# Shaping a minibinder against an ECF sigma factor

The target is an RNA polymerase sigma-70 factor of the ECF subfamily, from Chitinophagaceae: MGNGNLQIEDDERDLLEQVARGDERAFSIIMNRYANRIYSYLIYWLKQPELAEEILQDIFTSLWKYKDTITGIDNFPGYIFVITRNRAKAALKQKMLGSQPINPDHLYKLTYGQTGQQELESKELMEILQRGIDQLPARRKEVFFLSRKEDLTYEEIAQRLGISRSAVRQHIVEALVFLRHYLKKNAGIIISILAGFVL

The starting design is a 78-residue minibinder with three helices: MLFFDLSPEELRRLTRRFRRALRRGRPPEFVREYLEEHRPELEEMGRRAGLSPEELEDAISFAFGFLFFYLVIKVYFG

The site on the target is mostly helical. Hydrophobic side chains gather around L129, F144 and L179, and again around F81, I191 and L194. Beside them lie polar stretches, including Q114 to E119 and R148 to D151. The binder's third helix supplies most of the starting contacts.

All effects on binding are judged by computation on predicted structures, and nothing here is measured. Each design is made from, and compared with, the best one so far, called the template.

## The third helix and its neighbors

What happens when two phenylalanines of helix 3 gain a hydroxyl, in F66Y/F77Y? The pair is predicted to destabilize the complex greatly. In the template, binder F66 rests against target F81, L194, F197 and V198, while binder F77 sits among target L129, L176, L179 and R180. Burying a hydroxyl in either place could be costly, but the variant cannot be placed reliably on the target, so the cause remains open.

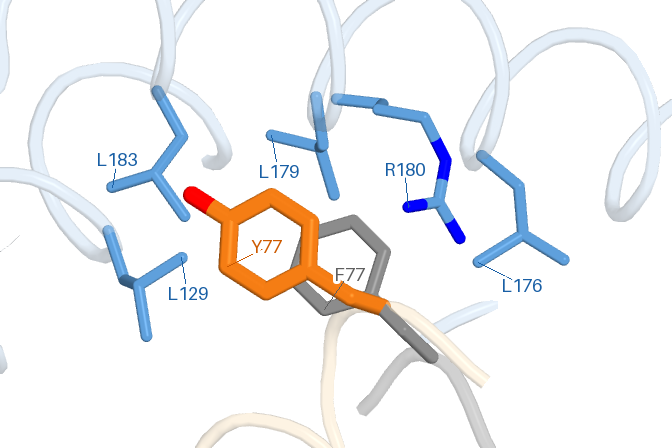
F77Y is overlaid on the template's pose near target L129, L176 and L179, with the old side chain gray, the new one orange and target residues blue. In every panel, a dashed line is a polar contact in that particular model; the discussion ignores those that don't recur across predictions.

How does tyrosine 77 fare in different company, in L2I/E57D/F64L/F77Y? The calculation strongly disfavors this design too, and again finds no dependable binding mode. In the template, binder L2 has no lasting contact, E57 grazes target Q114, and F64 leans on target Q118. As the shared replacement, F77Y is the natural suspect, although neither design isolates it.

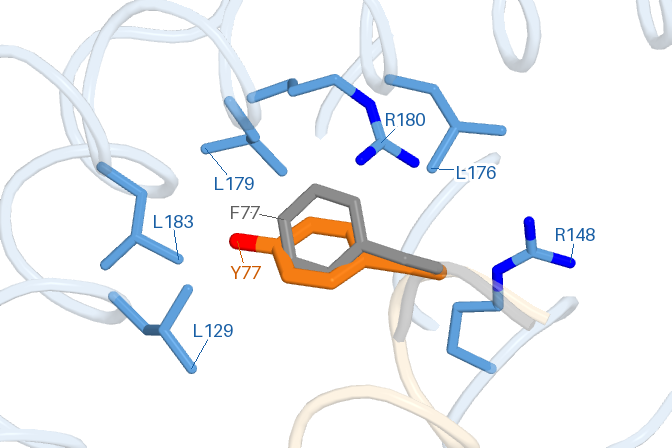
F77Y is overlaid on the template's pose beside target L129, R148, L176 and L179.

What should we expect from E55R/F62L/F66L/F69D, all along helix 3? This set is predicted to impair binding, and its position on the target is uncertain. Binder E55 only skims target N86, but all three lost rings touch target L194, and F69 also meets target L125, I191 and A195. A carboxylate would plausibly suit that oily patch poorly, though the other replacements may contribute.

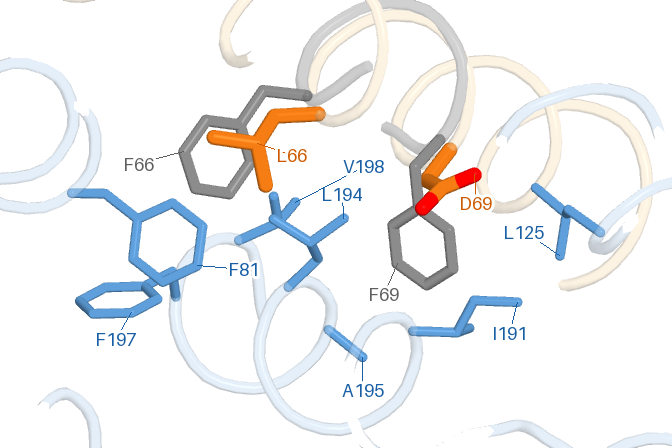
F69D and F66L are overlaid on the template's pose among target F81, L125, I191 and L194.

Does it matter if an acid in helix 3 turns hydrophobic, as in D58L? Predicted binding is essentially unchanged, and the starting design remains the template. Binder D58 hydrogen-bonds to target Q114 and has a backbone hydrogen bond with target R85; leucine simply lies against Q114. The binder shifts, bringing its P27 onto target M126 while losing contacts with target N75 and Y79, so gains and losses may cancel.

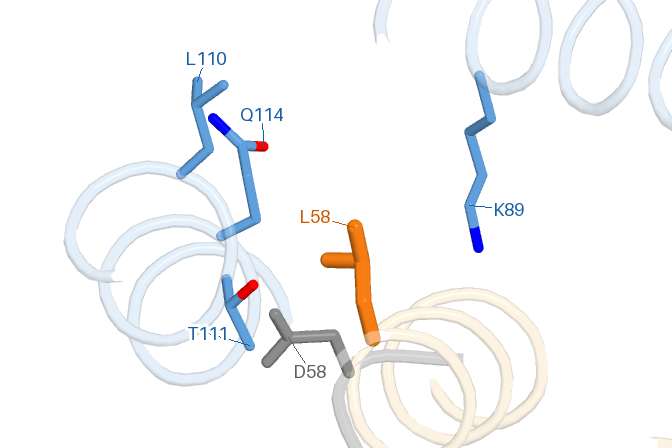
D58L is shown near target K89 and Q114, with the old binder overlaid on the new pose.

And A49M/S61N, with one replacement in helix 2 and one in helix 3? The calculation has no clear preference, so neither is kept. Binder residue 49 trades its contact with target Y79 for a faint one with I83. Binder residue 61, formerly against target Q114 and Q118, now has a backbone hydrogen bond with Q118. The pose moves and binder F4 reaches target D74 and Y79, without net benefit.

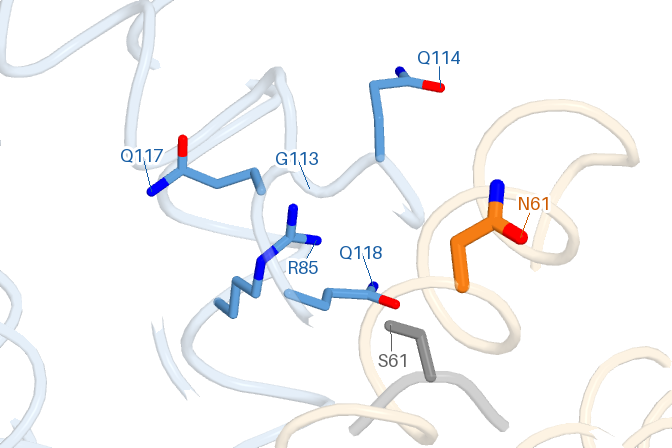
S61N is shown with target R85, Q114, Q117 and Q118.

What if the same methionine comes with a different partner, in A49M/F66Q? This design is predicted to stabilize the complex and becomes the template. Binder M49 lies across target N75 and Y79, where alanine reached only Y79. Binder Q66 retains just target V198, while binder F62 picks up target F197. Evidently position 66 can do without a ring, but the gain cannot be assigned to either replacement alone.

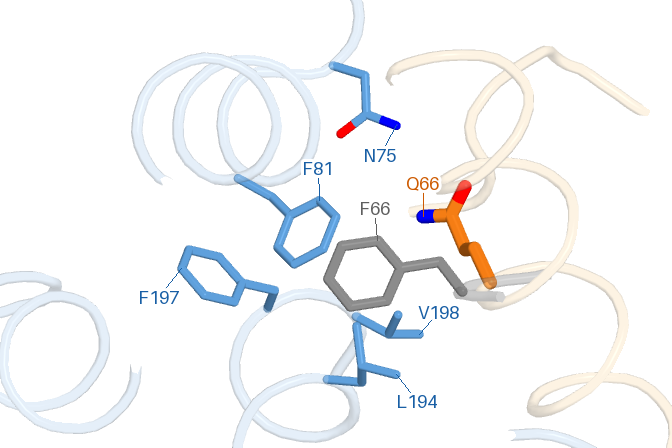
F66Q is shown with target F81, L194, F197 and V198.

How does the complex respond to a charge reversal, D58R? The replacement is predicted to impair binding. In this template, binder D58 forms a salt bridge with target K89; arginine merely brushes target Q114. The binder moves, and its R48 loses a salt bridge with target D74. A reasonable inference is that a long, positive side chain is unwelcome near target K89 and R85.

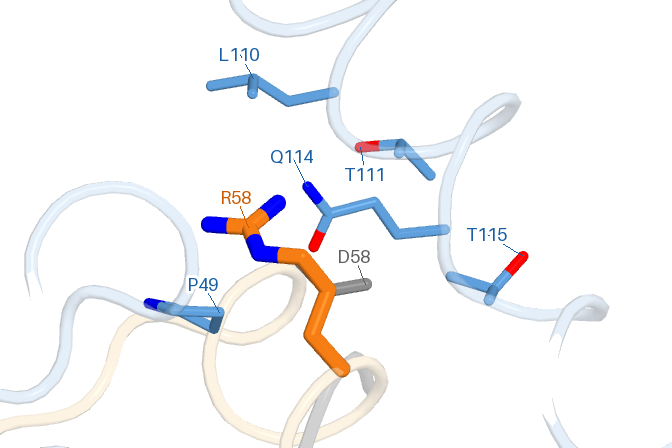
D58R is shown near target T111, Q114 and T115, with the old binder overlaid on the new pose.

What follows from F3Y/M49P, in the opening loop and helix 2? The predicted stability of the complex hardly moves, and the template stays. Binder F3 touches target N75, and binder M49 touches N75 and Y79, whereas neither new residue holds a steady contact. This suggests that those contacts contribute little here.

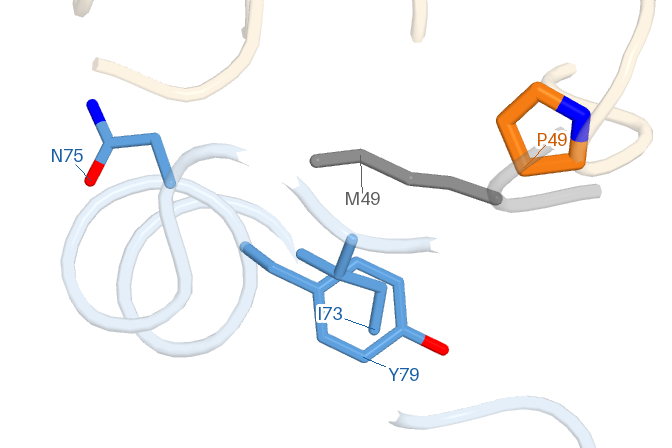
M49P is shown with target I73, N75 and Y79.

Suppose a branched side chain late in helix 3 becomes a flexible one: what does I73M do? It is favored by the calculation and joins the template. Both side chains make only glancing contact with target L183. Elsewhere, binder Q66 gains a hydrogen bond between its backbone and that of target L194. Methionine may let the helix settle differently, but its own contacts do not explain the gain.

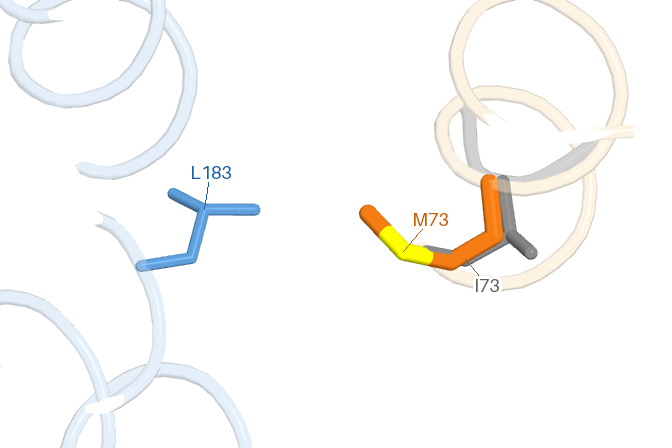
I73M is shown beside target L183.

What about a small, branched side chain in place of the aspartate, D58V? Predicted binding stays about level, so the template is retained. The salt bridge to target K89 gives way to contact with target R85, and binder F69 reaches target L199. The bridge thus appears replaceable, which suggests that arginine's penalty involves more than its loss.

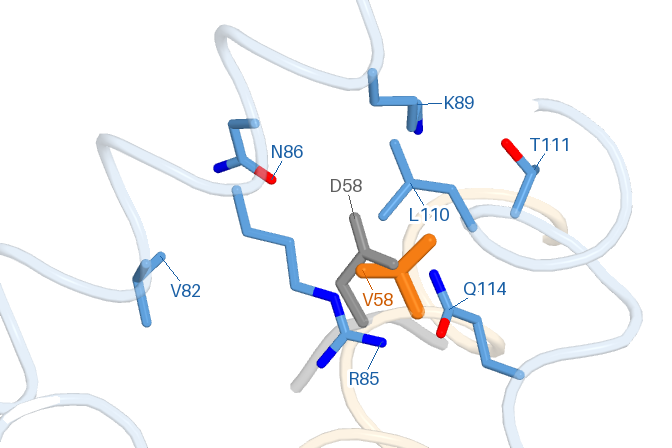
D58V is shown with target V82, R85, N86 and K89.

## Around the target's Q117 to M126 helix

Where does P28F/L42I/D58V/G78S lead, with changes from helix 2 to the C-terminus? It is predicted to improve binding, and all four replacements are carried forward. In a shifted pose, binder F28 covers target S122, K123 and M126, where proline met only S122. Binder S78 adds a backbone hydrogen bond with target R148. Binder I42 makes no steady contact, and V58 only grazes target Y112. The new contacts point to F28 and S78, though neither is tested alone.

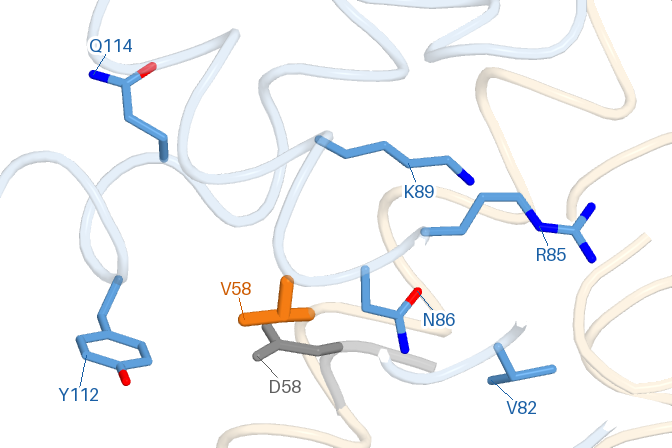
D58V is shown with target R85, K89, Y112 and Q114.

What comes of trimming one side chain in helix 3, with V72A? The replacement is predicted to destabilize the complex severely. Binder V72 rests on target M126, while alanine scarcely reaches L125 or M126, and the pose shifts. Since nothing else is replaced, valine's two methyl groups probably fill a space that helps seat the helix.

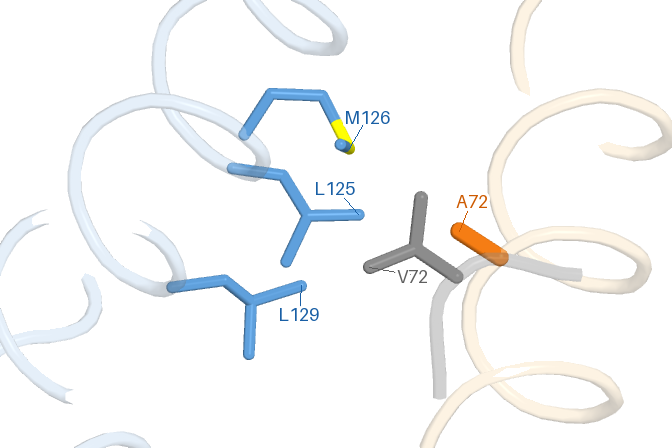
V72A is shown with target L125, M126 and L129.

How is A59M/S61D received, earlier in the same helix? The calculation favors it, and it becomes the template. Binder S61 has only light contact with target T115 and Q118. After a shift in pose, D61 hydrogen-bonds to the backbone of target G116, Q117 and Q118. A target helix begins here, and the free NH groups at a helix's start are classic partners for aspartate. Such capping is a likely reason for the gain, although binder M59, which skims target G78, Y79 and V82, may share in it.

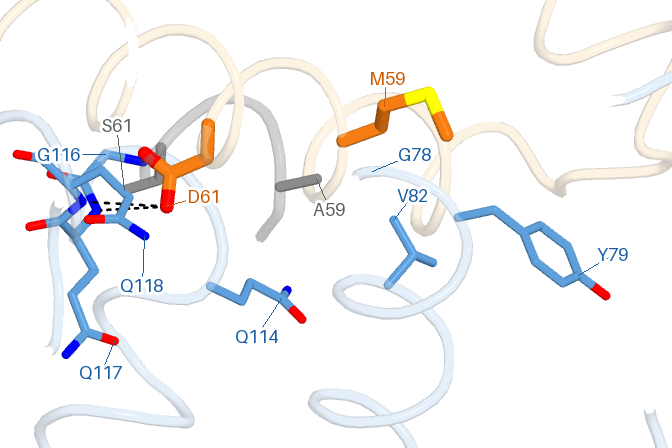
S61D and A59M are shown with target Y79, V82, G116, Q117 and Q118.

## The flanks near target F81 and K149

What do four polar rings bring, in R23Y/F62Y/F64Y/Y70H? The calculation rates the design about even with the template, which stays. Binder Y23 loses arginine's hydrogen bond to the backbone of target K149 but lies against F145, K149 and E150. Binder Y62 still meets target G78 and F81, Y64 still meets target E119, and position 70 remains out of steady contact. Keeping most of the packing may explain the tie.

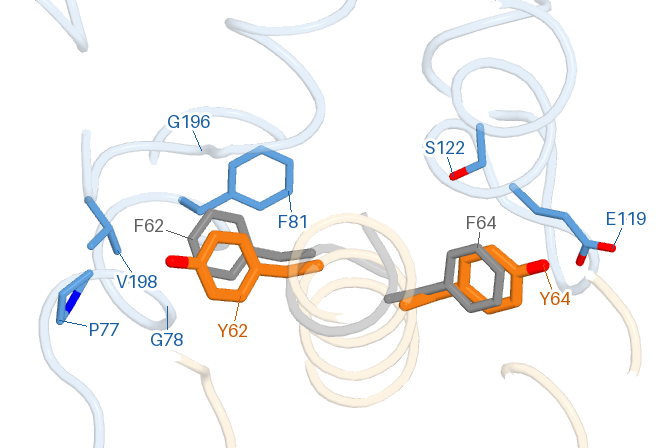
F62Y and F64Y are shown with target P77, G78, F81 and E119.

How does tyrosine 62 fare as part of M49F/E57Q/F62Y/V75A? This combination is strongly disfavored by the calculation. The binder shifts, and its residue 62 leaves target P77, G78 and F81 for Q118. Binder residue 49 loses target I73 and Y79, while Q57 and A75 keep only faint contact with target T115 and R148, respectively. Because F62Y is tolerated in the previous design, the other replacements or their combination seem likelier causes.

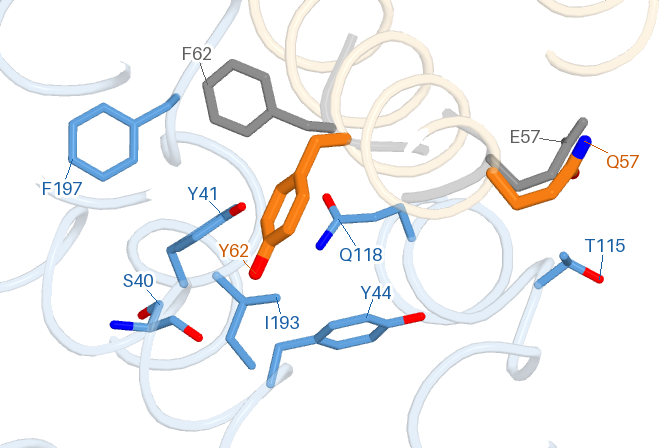
F62Y and E57Q are shown near target T115 and Q118, with the old binder overlaid on the new pose.

What is the effect of L22F/R23Q/M45F/S78V, spread over helix 1, helix 2 and the C-terminus? Binding is predicted to be greatly impaired. Binder F22 sits more fully on target M126 and K149, and Q23 keeps the hydrogen bond to K149 while losing target E150. Binder F45 lets go of target D74. In the shifted pose, backbone hydrogen bonds vanish between binder residue 78 and target R148, and between binder F77 and target R180. A disturbed C-terminal anchor could be responsible, but no single replacement can be blamed.

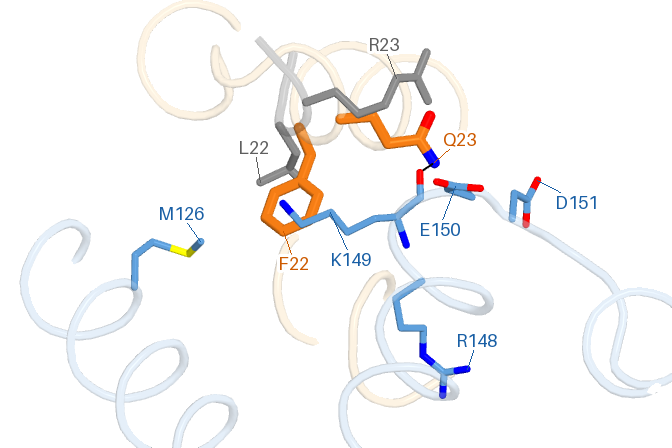
R23Q and L22F are shown with target M126, K149 and E150.

Do two loop replacements, L2R/L51F, make a difference? They leave predicted binding much as it is and are not adopted. Binder residue 2 goes from grazing target N75 to a backbone hydrogen bond with it, and F51 reaches target V82, where leucine has no steady partner. Extra contacts at the rim need not add predicted stability.

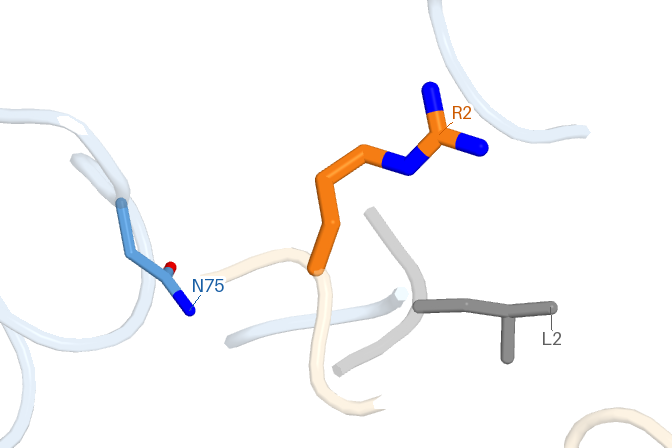
L2R is shown beside target N75, with the old binder overlaid on the new pose.

What happens with larger side chains toward both ends of helix 3, in V58F/F77W? The pair is predicted to destabilize the complex sharply, and no trustworthy pose emerges. In the template, binder V58 lies against target F81 and R85, and F77 is surrounded by target L129, L176, L179, R180 and L183. Together with the tyrosine designs, this suggests a pocket that fits phenylalanine closely, though F58 could also cause crowding.

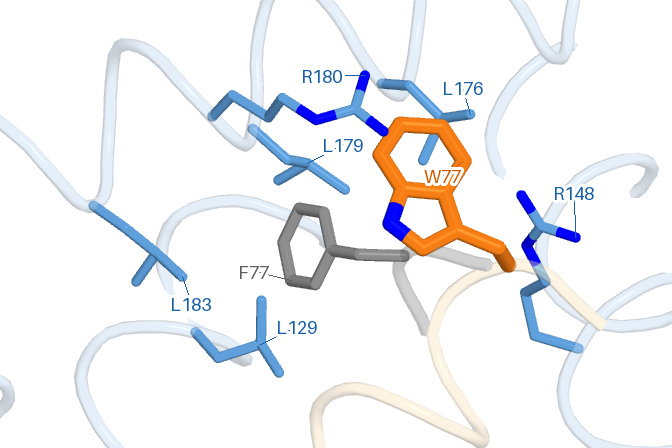
F77W is overlaid on the template's pose among target L129, L176, L179 and L183.

## The interface as a whole

The best design carries P28F/L42I/A49M/D58V/A59M/S61D/F66Q/I73M/G78S. The calculation favors it by a wide margin over the start and models its interface with confidence.

Its sequence is: MLFFDLSPEELRRLTRRFRRALRRGRPFEFVREYLEEHRPEIEEMGRRMGLSPEELEVMIDFAFGQLFFYLVMKVYFS

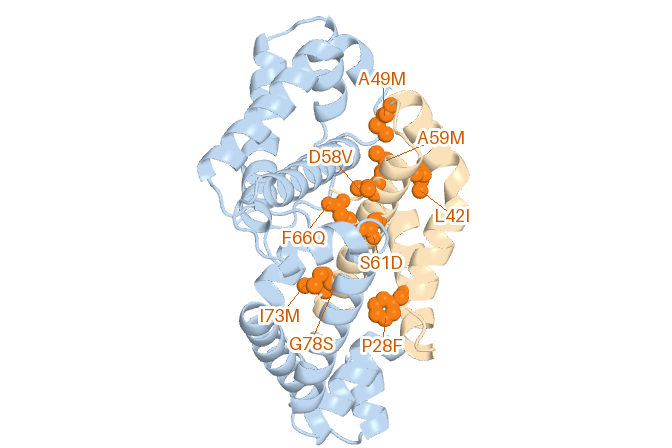
The whole complex is shown with the target pale blue, the binder pale orange and side chains that differ from the start as orange spheres.

What, then, does this target want? The predictions favor a hydrophobic face on the binder's third helix: F69 against target I191 and L194, F68 and V72 against target M126, Y76 against target L129, I133 and F144, and F77 in the leucine-lined pocket. Valine at 72 over alanine, and methionine at 73 over isoleucine, are each supported by a single replacement.

Around that core, the favored designs place an aspartate at binder position 61 to cap the target helix at Q117, a ring at 28 over target M126, and a serine at 78 beside target R148, although each arrives with other replacements. Binder R19 and R23 hydrogen-bond to the target backbone at R148 and K149. Binder position 66 accepts glutamine, and 58 accepts aspartate, leucine or valine.

The predictions argue against alanine at binder position 72 and arginine at 58. With less certainty, since these occur only in combinations, they also argue against a charge at 69 and against tyrosine or tryptophan in place of F77.